A nanobody against a MoaD/ThiS family protein from Nitrospirota

Our starting design is a nanobody that meets its target, a MoaD/ThiS family protein from Nitrospirota, with all three CDRs and part of its framework.

The target: MVTVLVFGLTLRDAVGETEFELEVPEPTTVRKLVEANQDRMGPLLQFLLNREMMIAVNKKVSGEDTVVKDGDIVKFSHQSRTSYDGTRDIPI

The starting nanobody: EVQLVESGGGLVQAGGSLRLSCAASGSISGASYVGWYRQAPGKQRVVVASINSGGTTYYSNSVKGRFTISRDNAKNTVYLQMNSLKPEDTAVYYCWLRLSGSTDYWGQGTQVTVSS

Predicted complex (target, then binder):
């Protein structure tokens, strides 16, 4: 199981959940995890595409192509587009 | 480096249709995403539609059911069929390609104006 944490009012309003678990039978990426679970995370796609979402895997600032495997914790937070690319090291 | 060139923009009455085309200088089949963004006057550029590497499409809620994205990988071309156009669809439309999570490529943009 991978634990998904959704932070901030913007993303929580879009998803309707703050924490849930997903089956991940084989290693994947954050992007593919979102795309494969659109029933729960479909609303996150606009934020992922628009670079309005900061991603952390196991408390480390990460990107959409970061590997995710069984037992990992993935955190999504809303991020303004007025700064750098959202995949750069930015404190959570 | 990939170059993207849009065509097919113009002026159209509300309820009308336009078809946008985007020619890429390189292969689009390996991209994480290819698609279309738009920027209305005074607003940020936002996603309209995309196709991922697996061929799955995404549409923003504002265009779902009215717009259709497609691609021809052999021609390195992406299309956006825009039906039932509304004045709020008025924007510069950008072809877009994402090779990886850190690299986006953009076209020059094509103006779409929908008159009431």
């Amino acid at each position: 199981m991978v634990t998904v944490l959704v932070f901030g009012l913007t993303l929580r309003d879009a998803v309707g959940e703050t924490e849930f678990e997903l089956e991940v039978p084989e290693p994947t990426t954050v992007r593919k995890l979102v795309e494969a679970n659109q029933d729960r995370m479909g609303p996150l796609l606009q934020f992922l595409l628009n670079r309005e979402m900061m991603i952390a895997v196991n408390k480390k600032v990460s990107g959409e192509d970061t590997v995710v495997k069984d037992g990992d914790i993935v955190k999504f937070s809303h991020q303004s587009r007025t700064s750098y690319d959202g995949t750069r090291d930015i404190p959570i | 480096e990939v170059q993207l060139v849009e065509s097919g923009g113009g002026l159209v009455q509300a309820g009308g249709s336009l078809r946008l085309s985007c020619a890429a200088s390189g292969s689009i089949s390996g991209a994480s995403y290819v698609g279309w963004y738009r920027q209305a006057p005074g607003k940020q550029r936002v996603v309209v539609a995309s196709i991922n590497s697996g061929g799955t499409t995404y549409y923003s809620n504002s265009v779902k059911g009215r717009f259709t994205i497609s691609r021809d990988n052999a021609k390195n071309t992406v299309y956006l069929q825009m039906n039932s156009l509304k004045p709020e669809d008025t924007a510069v439309y950008y072809c877009w390609l994402r090779l990886s999570g850190s690299t986006d490529y953009w076209g020059q943009g094509t103006q779409v104006t929908v008159s009431s």

Numbering is sequential along each chain, with no antibody scheme. The structures, and every verdict on binding, are computed rather than measured.

The nanobody's Tyr33, Val47, Tyr58 and Trp96 gather around Leu49, on a target helix. Its Ser32, Tyr33 and Asn52 hydrogen bond to the target's Arg31 or Glu35, while CDR3 reaches the target's loop residues Arg51, Glu64 and Asp65. We compare each nanobody mutant with the baseline, the best design so far.

We begin in CDR3 with Gly101Glu+Asp104Glu, which is predicted to improve binding. Gly101 offered only a backbone hydrogen bond to the target's Asp65. Glu101 keeps it, adds bonds to the target's Arg51 and Glu64 backbone, and rests against Gly63 and Glu64, though near Asp65's like charge. Position 104 retains its salt bridge to Arg51. Fuller coverage of the loop may explain the gain, and both changes enter the baseline.

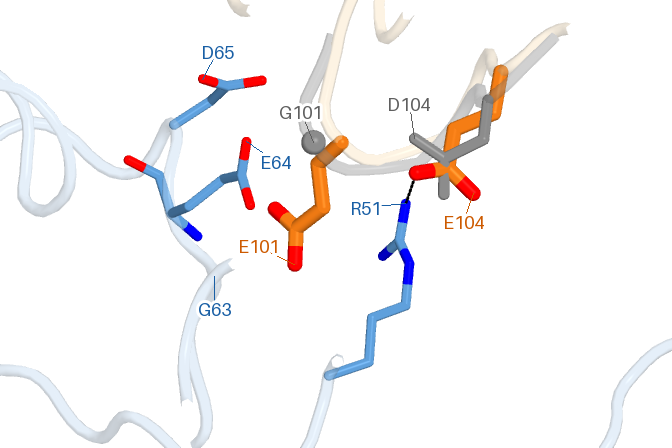
Gly101Glu+Asp104Glu beside the target's Arg51, Gly63, Glu64 and Asp65, with old side chains gray, new ones orange and target residues blue. In every panel, a dashed line is a polar contact in that particular model; the text goes by what most predictions agree on, which may be fewer bonds.

With Tyr33Ala+Arg98Gly, predicted affinity falls sharply, and the model cannot place the nanobody reliably. Tyr33 lay against the target's Arg31, Leu48 and Leu49 and bonded to Glu35, while Arg98 formed a salt bridge with the target's Glu64. Stripping away either side chain could be costly.

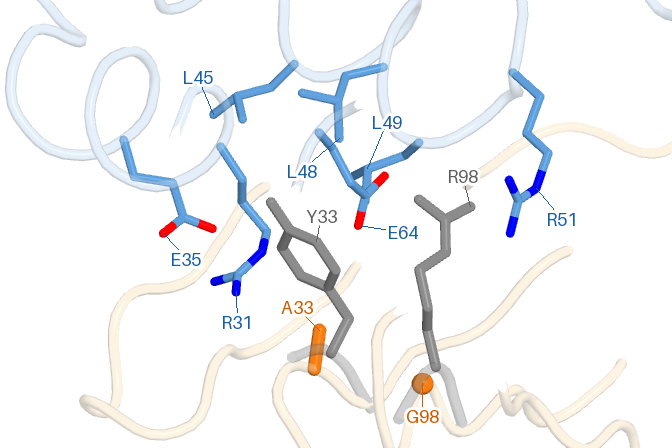
Tyr33Ala+Arg98Gly overlaid on the baseline pose, near the target's Glu35, Leu49 and Glu64.

Tyr58Phe+Glu104Trp is predicted to impair binding severely, leaving no trustworthy pose. Phenylalanine keeps the ring that covered the target's Leu45, Gln46 and Leu49, but tryptophan cannot form a salt bridge with its Arg51. That makes the lost charge the likelier culprit.

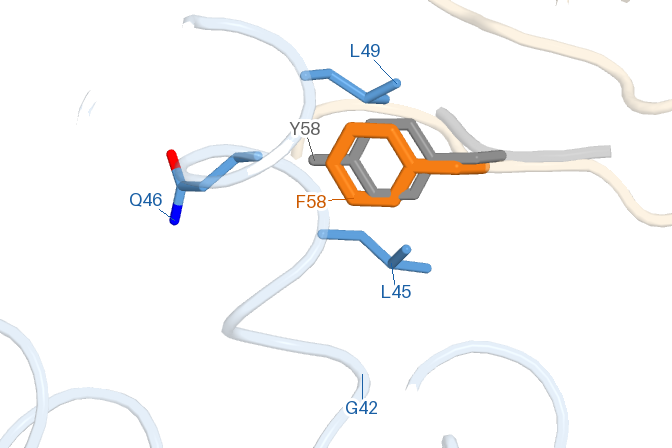
Tyr58Phe overlaid on the baseline pose, near the target's Leu45, Gln46 and Leu49.

Next comes Arg98Tyr+Glu101Gly, and the modelled interface deteriorates badly, with no settled placement. The starting design managed with Gly101, so suspicion falls on Tyr98, which lacks the positive charge that paired with the target's Glu64.

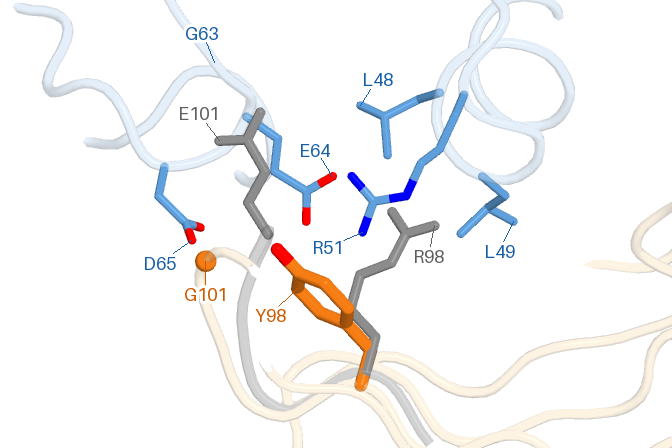
Arg98Tyr+Glu101Gly overlaid on the baseline pose, near the target's Leu49, Arg51, Glu64 and Asp65.

For Ser32Arg+Tyr33Met, in CDR1, predicted affinity is far lower and the pose uncertain. Ser32 hydrogen bonded to the target's Arg31, which another arginine might repel. Methionine is hydrophobic, but lacks the tyrosine hydroxyl suited to the target's Glu35.

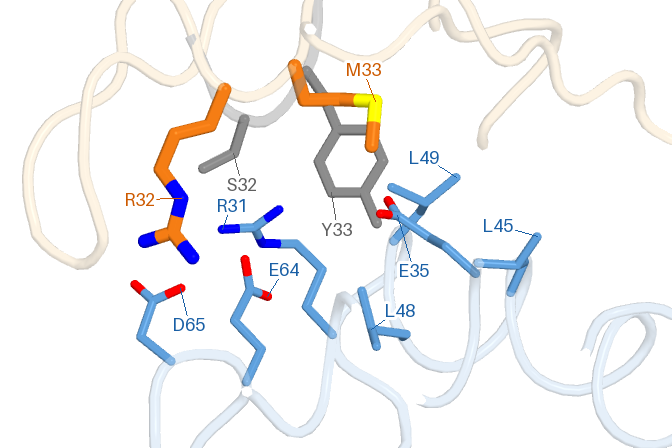
Ser32Arg+Tyr33Met overlaid on the baseline pose, near the target's Arg31, Glu35 and Leu49.

With Thr56Arg+Glu101Gln, predicted affinity rises. Thr56, in CDR2, only grazed the target's Gln38; the longer arginine lies against it and hydrogen bonds to both Gln38 and the Glu35 backbone. Gln101 keeps glutamate's contacts, drops the like charge, and now touches the target's Asp65 and bonds to its backbone. Either change could help, and both join the baseline.

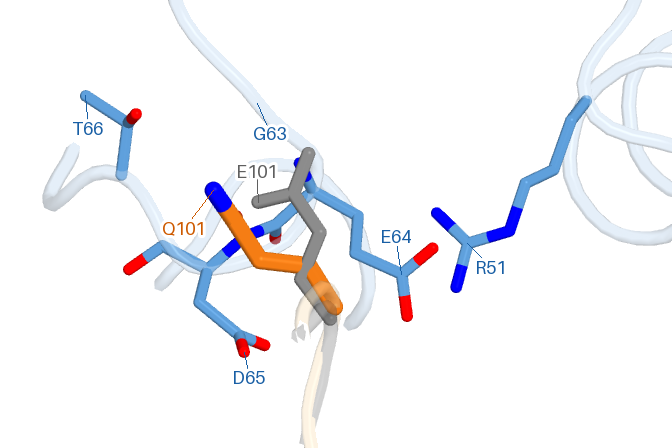
Glu101Gln beside the target's Arg51, Gly63, Glu64 and Asp65.

Ile28Phe+Tyr33Ser makes the modelled interface deteriorate severely, and no dependable pose emerges. Ile28 had no lasting contact with the target. Serine retains a hydroxyl at 33, but probably cannot span the target's leucines and Glu35 as tyrosine did.

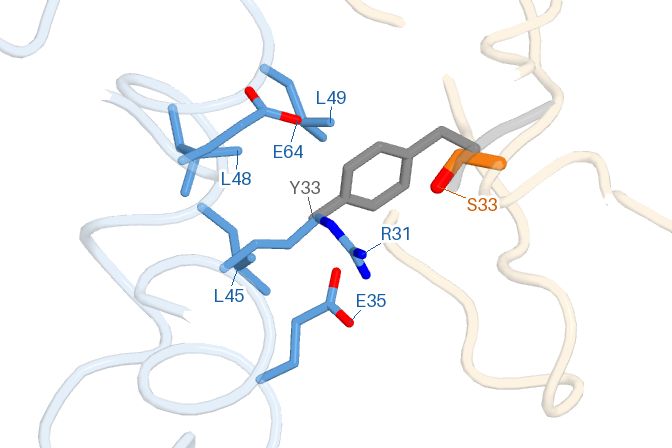
Tyr33Ser overlaid on the baseline pose, near the target's Arg31, Glu35, Leu48 and Leu49.

Predicted affinity falls steeply for Gln101Lys+Glu104Asn, whose placement is unresolved. Lysine might seem suited to the target's acidic Glu64 and Asp65, but it replaces an amide that bonded to their backbone. Asparagine, meanwhile, gives up the salt bridge to the target's Arg51.

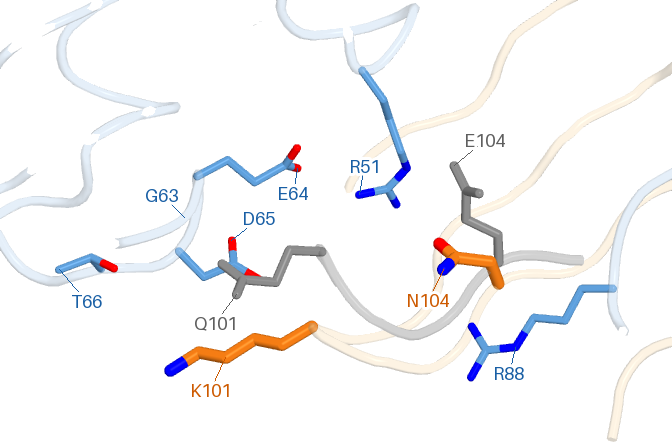
Gln101Lys+Glu104Asn overlaid on the baseline pose, near the target's Arg51, Glu64 and Asp65.

Tyr58Ile+Gln101His is predicted to impair binding greatly, with no reliable complex to inspect. Branched isoleucine may cover the target's Leu45, Gln46 and Leu49 less well than a flat ring, and histidine may miss glutamine's hydrogen bonds to the target's loop.

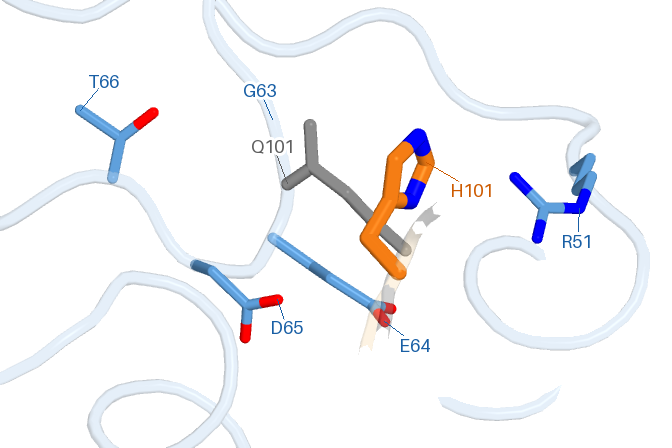
Gln101His beside the target's Arg51, Gly63, Glu64 and Asp65.

Arg56Thr+Glu104Asp restores two starting residues, and predicted affinity is lower. Asp104 still pairs with the target's Arg51, whereas Thr56 loses the bonds to the target's Glu35 and Gln38. The contacts therefore point to position 56, though aspartate's shorter reach may contribute.

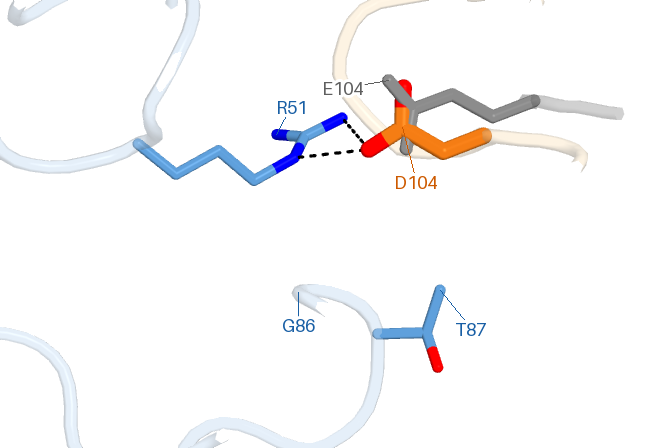
Glu104Asp beside the target's Arg51, Gly86 and Thr87.

Under Arg56His+Ser102Arg, the modelled interface deteriorates. His56 loses arginine's hold on the target's Glu35 and Gln38, and neither serine nor arginine at 102 makes steady contact. Again, reach at 56 seems to matter.

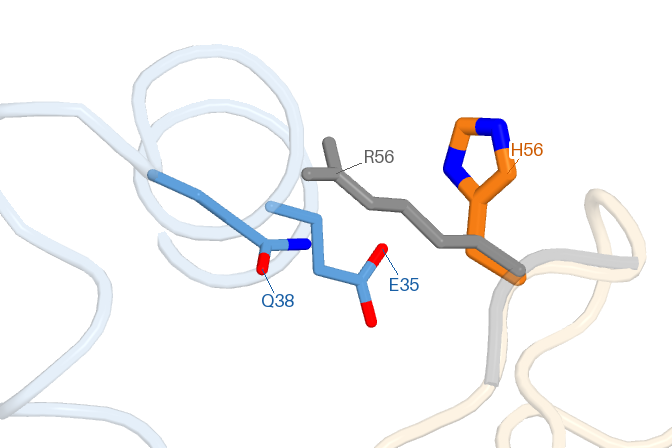
Arg56His beside the target's Glu35 and Gln38.

For Ser32Phe+Trp96Phe, predicted affinity is much lower, and the model finds no convincing arrangement. Phe32 has no hydroxyl for the target's Arg31, and Phe96 offers a smaller ring to the target's Leu49. We cannot separate the two effects.

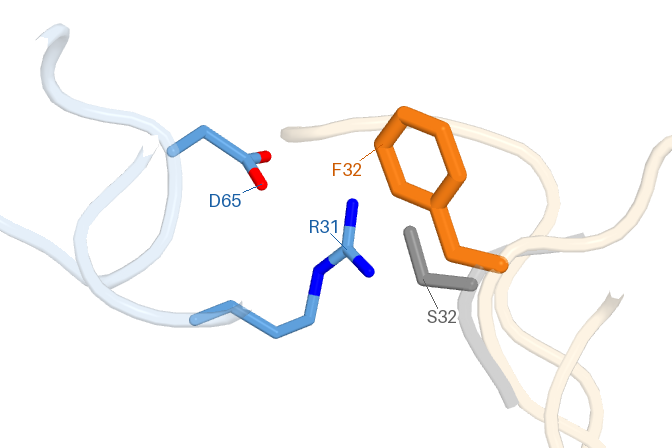
Ser32Phe overlaid on the baseline pose, near the target's Arg31 and Asp65.

Gln101Gly+Glu104Tyr is predicted to impair binding heavily, leaving the pose in doubt. Glycine surrenders the side chain that lay along the target's Gly63 to Asp65, and tyrosine removes the charge opposite its Arg51. Each neutral replacement at 104 has now accompanied a large predicted loss.

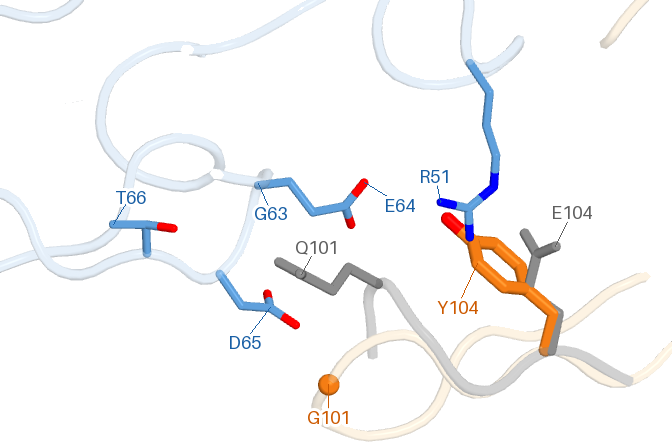
Gln101Gly+Glu104Tyr overlaid on the baseline pose, near the target's Arg51, Glu64 and Asp65.

With Ser53Trp+Tyr58Leu, both in CDR2, predicted affinity falls a long way, and no credible pose remains. Ser53 just brushed the target's Arg31, and tryptophan may not fit its place. Leucine removes the ring that rested on the target's Leu45, Gln46 and Leu49.

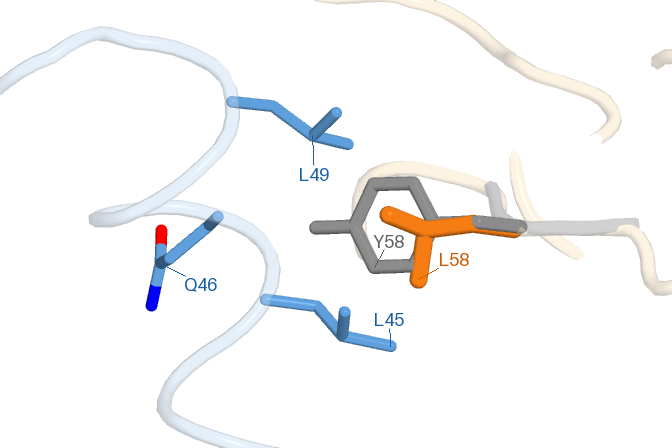
Tyr58Leu overlaid on the baseline pose, near the target's Leu45, Gln46 and Leu49.

Now take Ser50Thr+Ser53Gly: the modelled interface deteriorates markedly. Thr50 skims the target's Leu49 as serine did, and Gly53 loses a faint touch on its Arg31. Elsewhere, the nanobody's Ser32 stops packing against Arg31, and its Tyr33 and Arg98 lose contacts with the target's Leu48. The damage may be indirect.

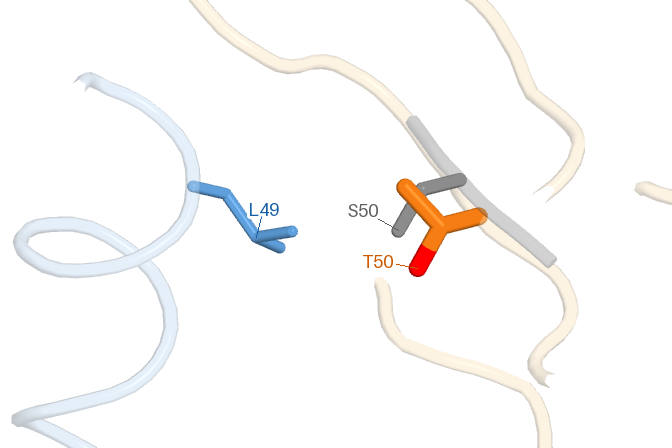
Ser50Thr beside the target's Leu49.

Ser53Thr+Ser100Phe also gives far lower predicted affinity. Thr53 has no steady contact, and Phe100, like the serine before it, only grazes the target. The nanobody's Ser32 lets go of the target's Arg31, and its Tyr33 leaves Leu48. Perhaps Ser53 helps position CDR1, though Phe100 could also disturb it.

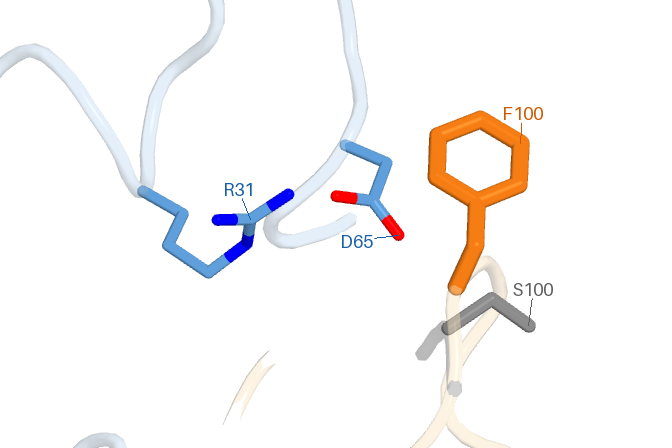
Ser100Phe beside the target's Arg31 and Asp65.

Ser53Gly+Ser102Gly is predicted to impair binding drastically, with no clear placement. Neither serine made substantial contact with the target, so contacts do not explain this. Glycines may leave the loops too flexible.

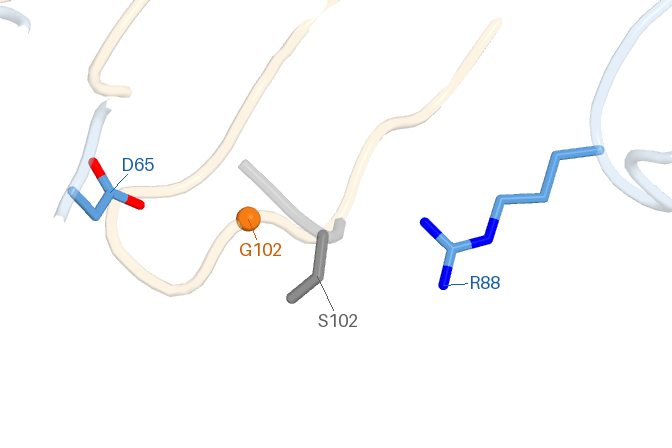
Ser102Gly overlaid on the baseline pose, near the target's Asp65 and Arg88.

The best design overall is thus the starting nanobody with Thr56Arg+Gly101Gln+Asp104Glu. Its predicted affinity is far higher than at the start, although its modelled interface is only moderately confident.

Its sequence: EVQLVESGGGLVQAGGSLRLSCAASGSISGASYVGWYRQAPGKQRVVVASINSGGRTYYSNSVKGRFTISRDNAKNTVYLQMNSLKPEDTAVYYCWLRLSQSTEYWGQGTQVTVSS

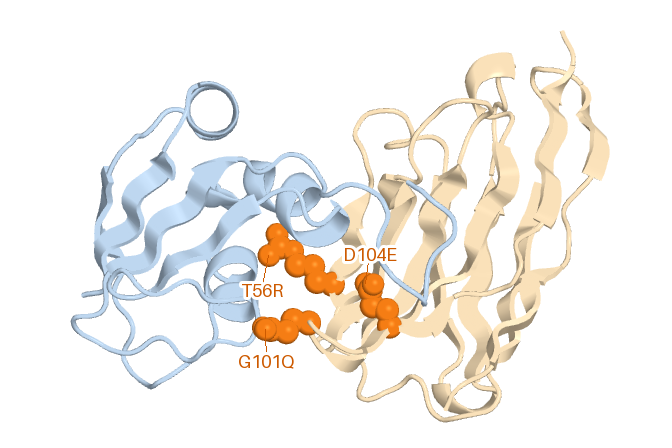
The final complex, with the target pale blue, the nanobody pale orange and side chains that differ from the start as orange spheres.

So what does this target want? Because changes came in pairs, each preference is an inference. The predictions favor surrounding the target's Leu49 with the nanobody's aromatic Tyr33, Tyr58 and Trp96, supported by framework Tyr37 and Val47. For the target's Arg31, Glu35 and Gln38, they favor hydrogen bonding partners: small Ser32, Tyr33, Asn52 and a long arginine at 56.

In CDR3, they favor Arg98 opposite the target's Glu64, an acid at 104 opposite its Arg51, and neutral glutamine at 101 along its acidic loop. They disfavor shrinking the aromatic residues, removing either salt bridge, putting bulk at 32, and replacing Ser53, however little it touches the target.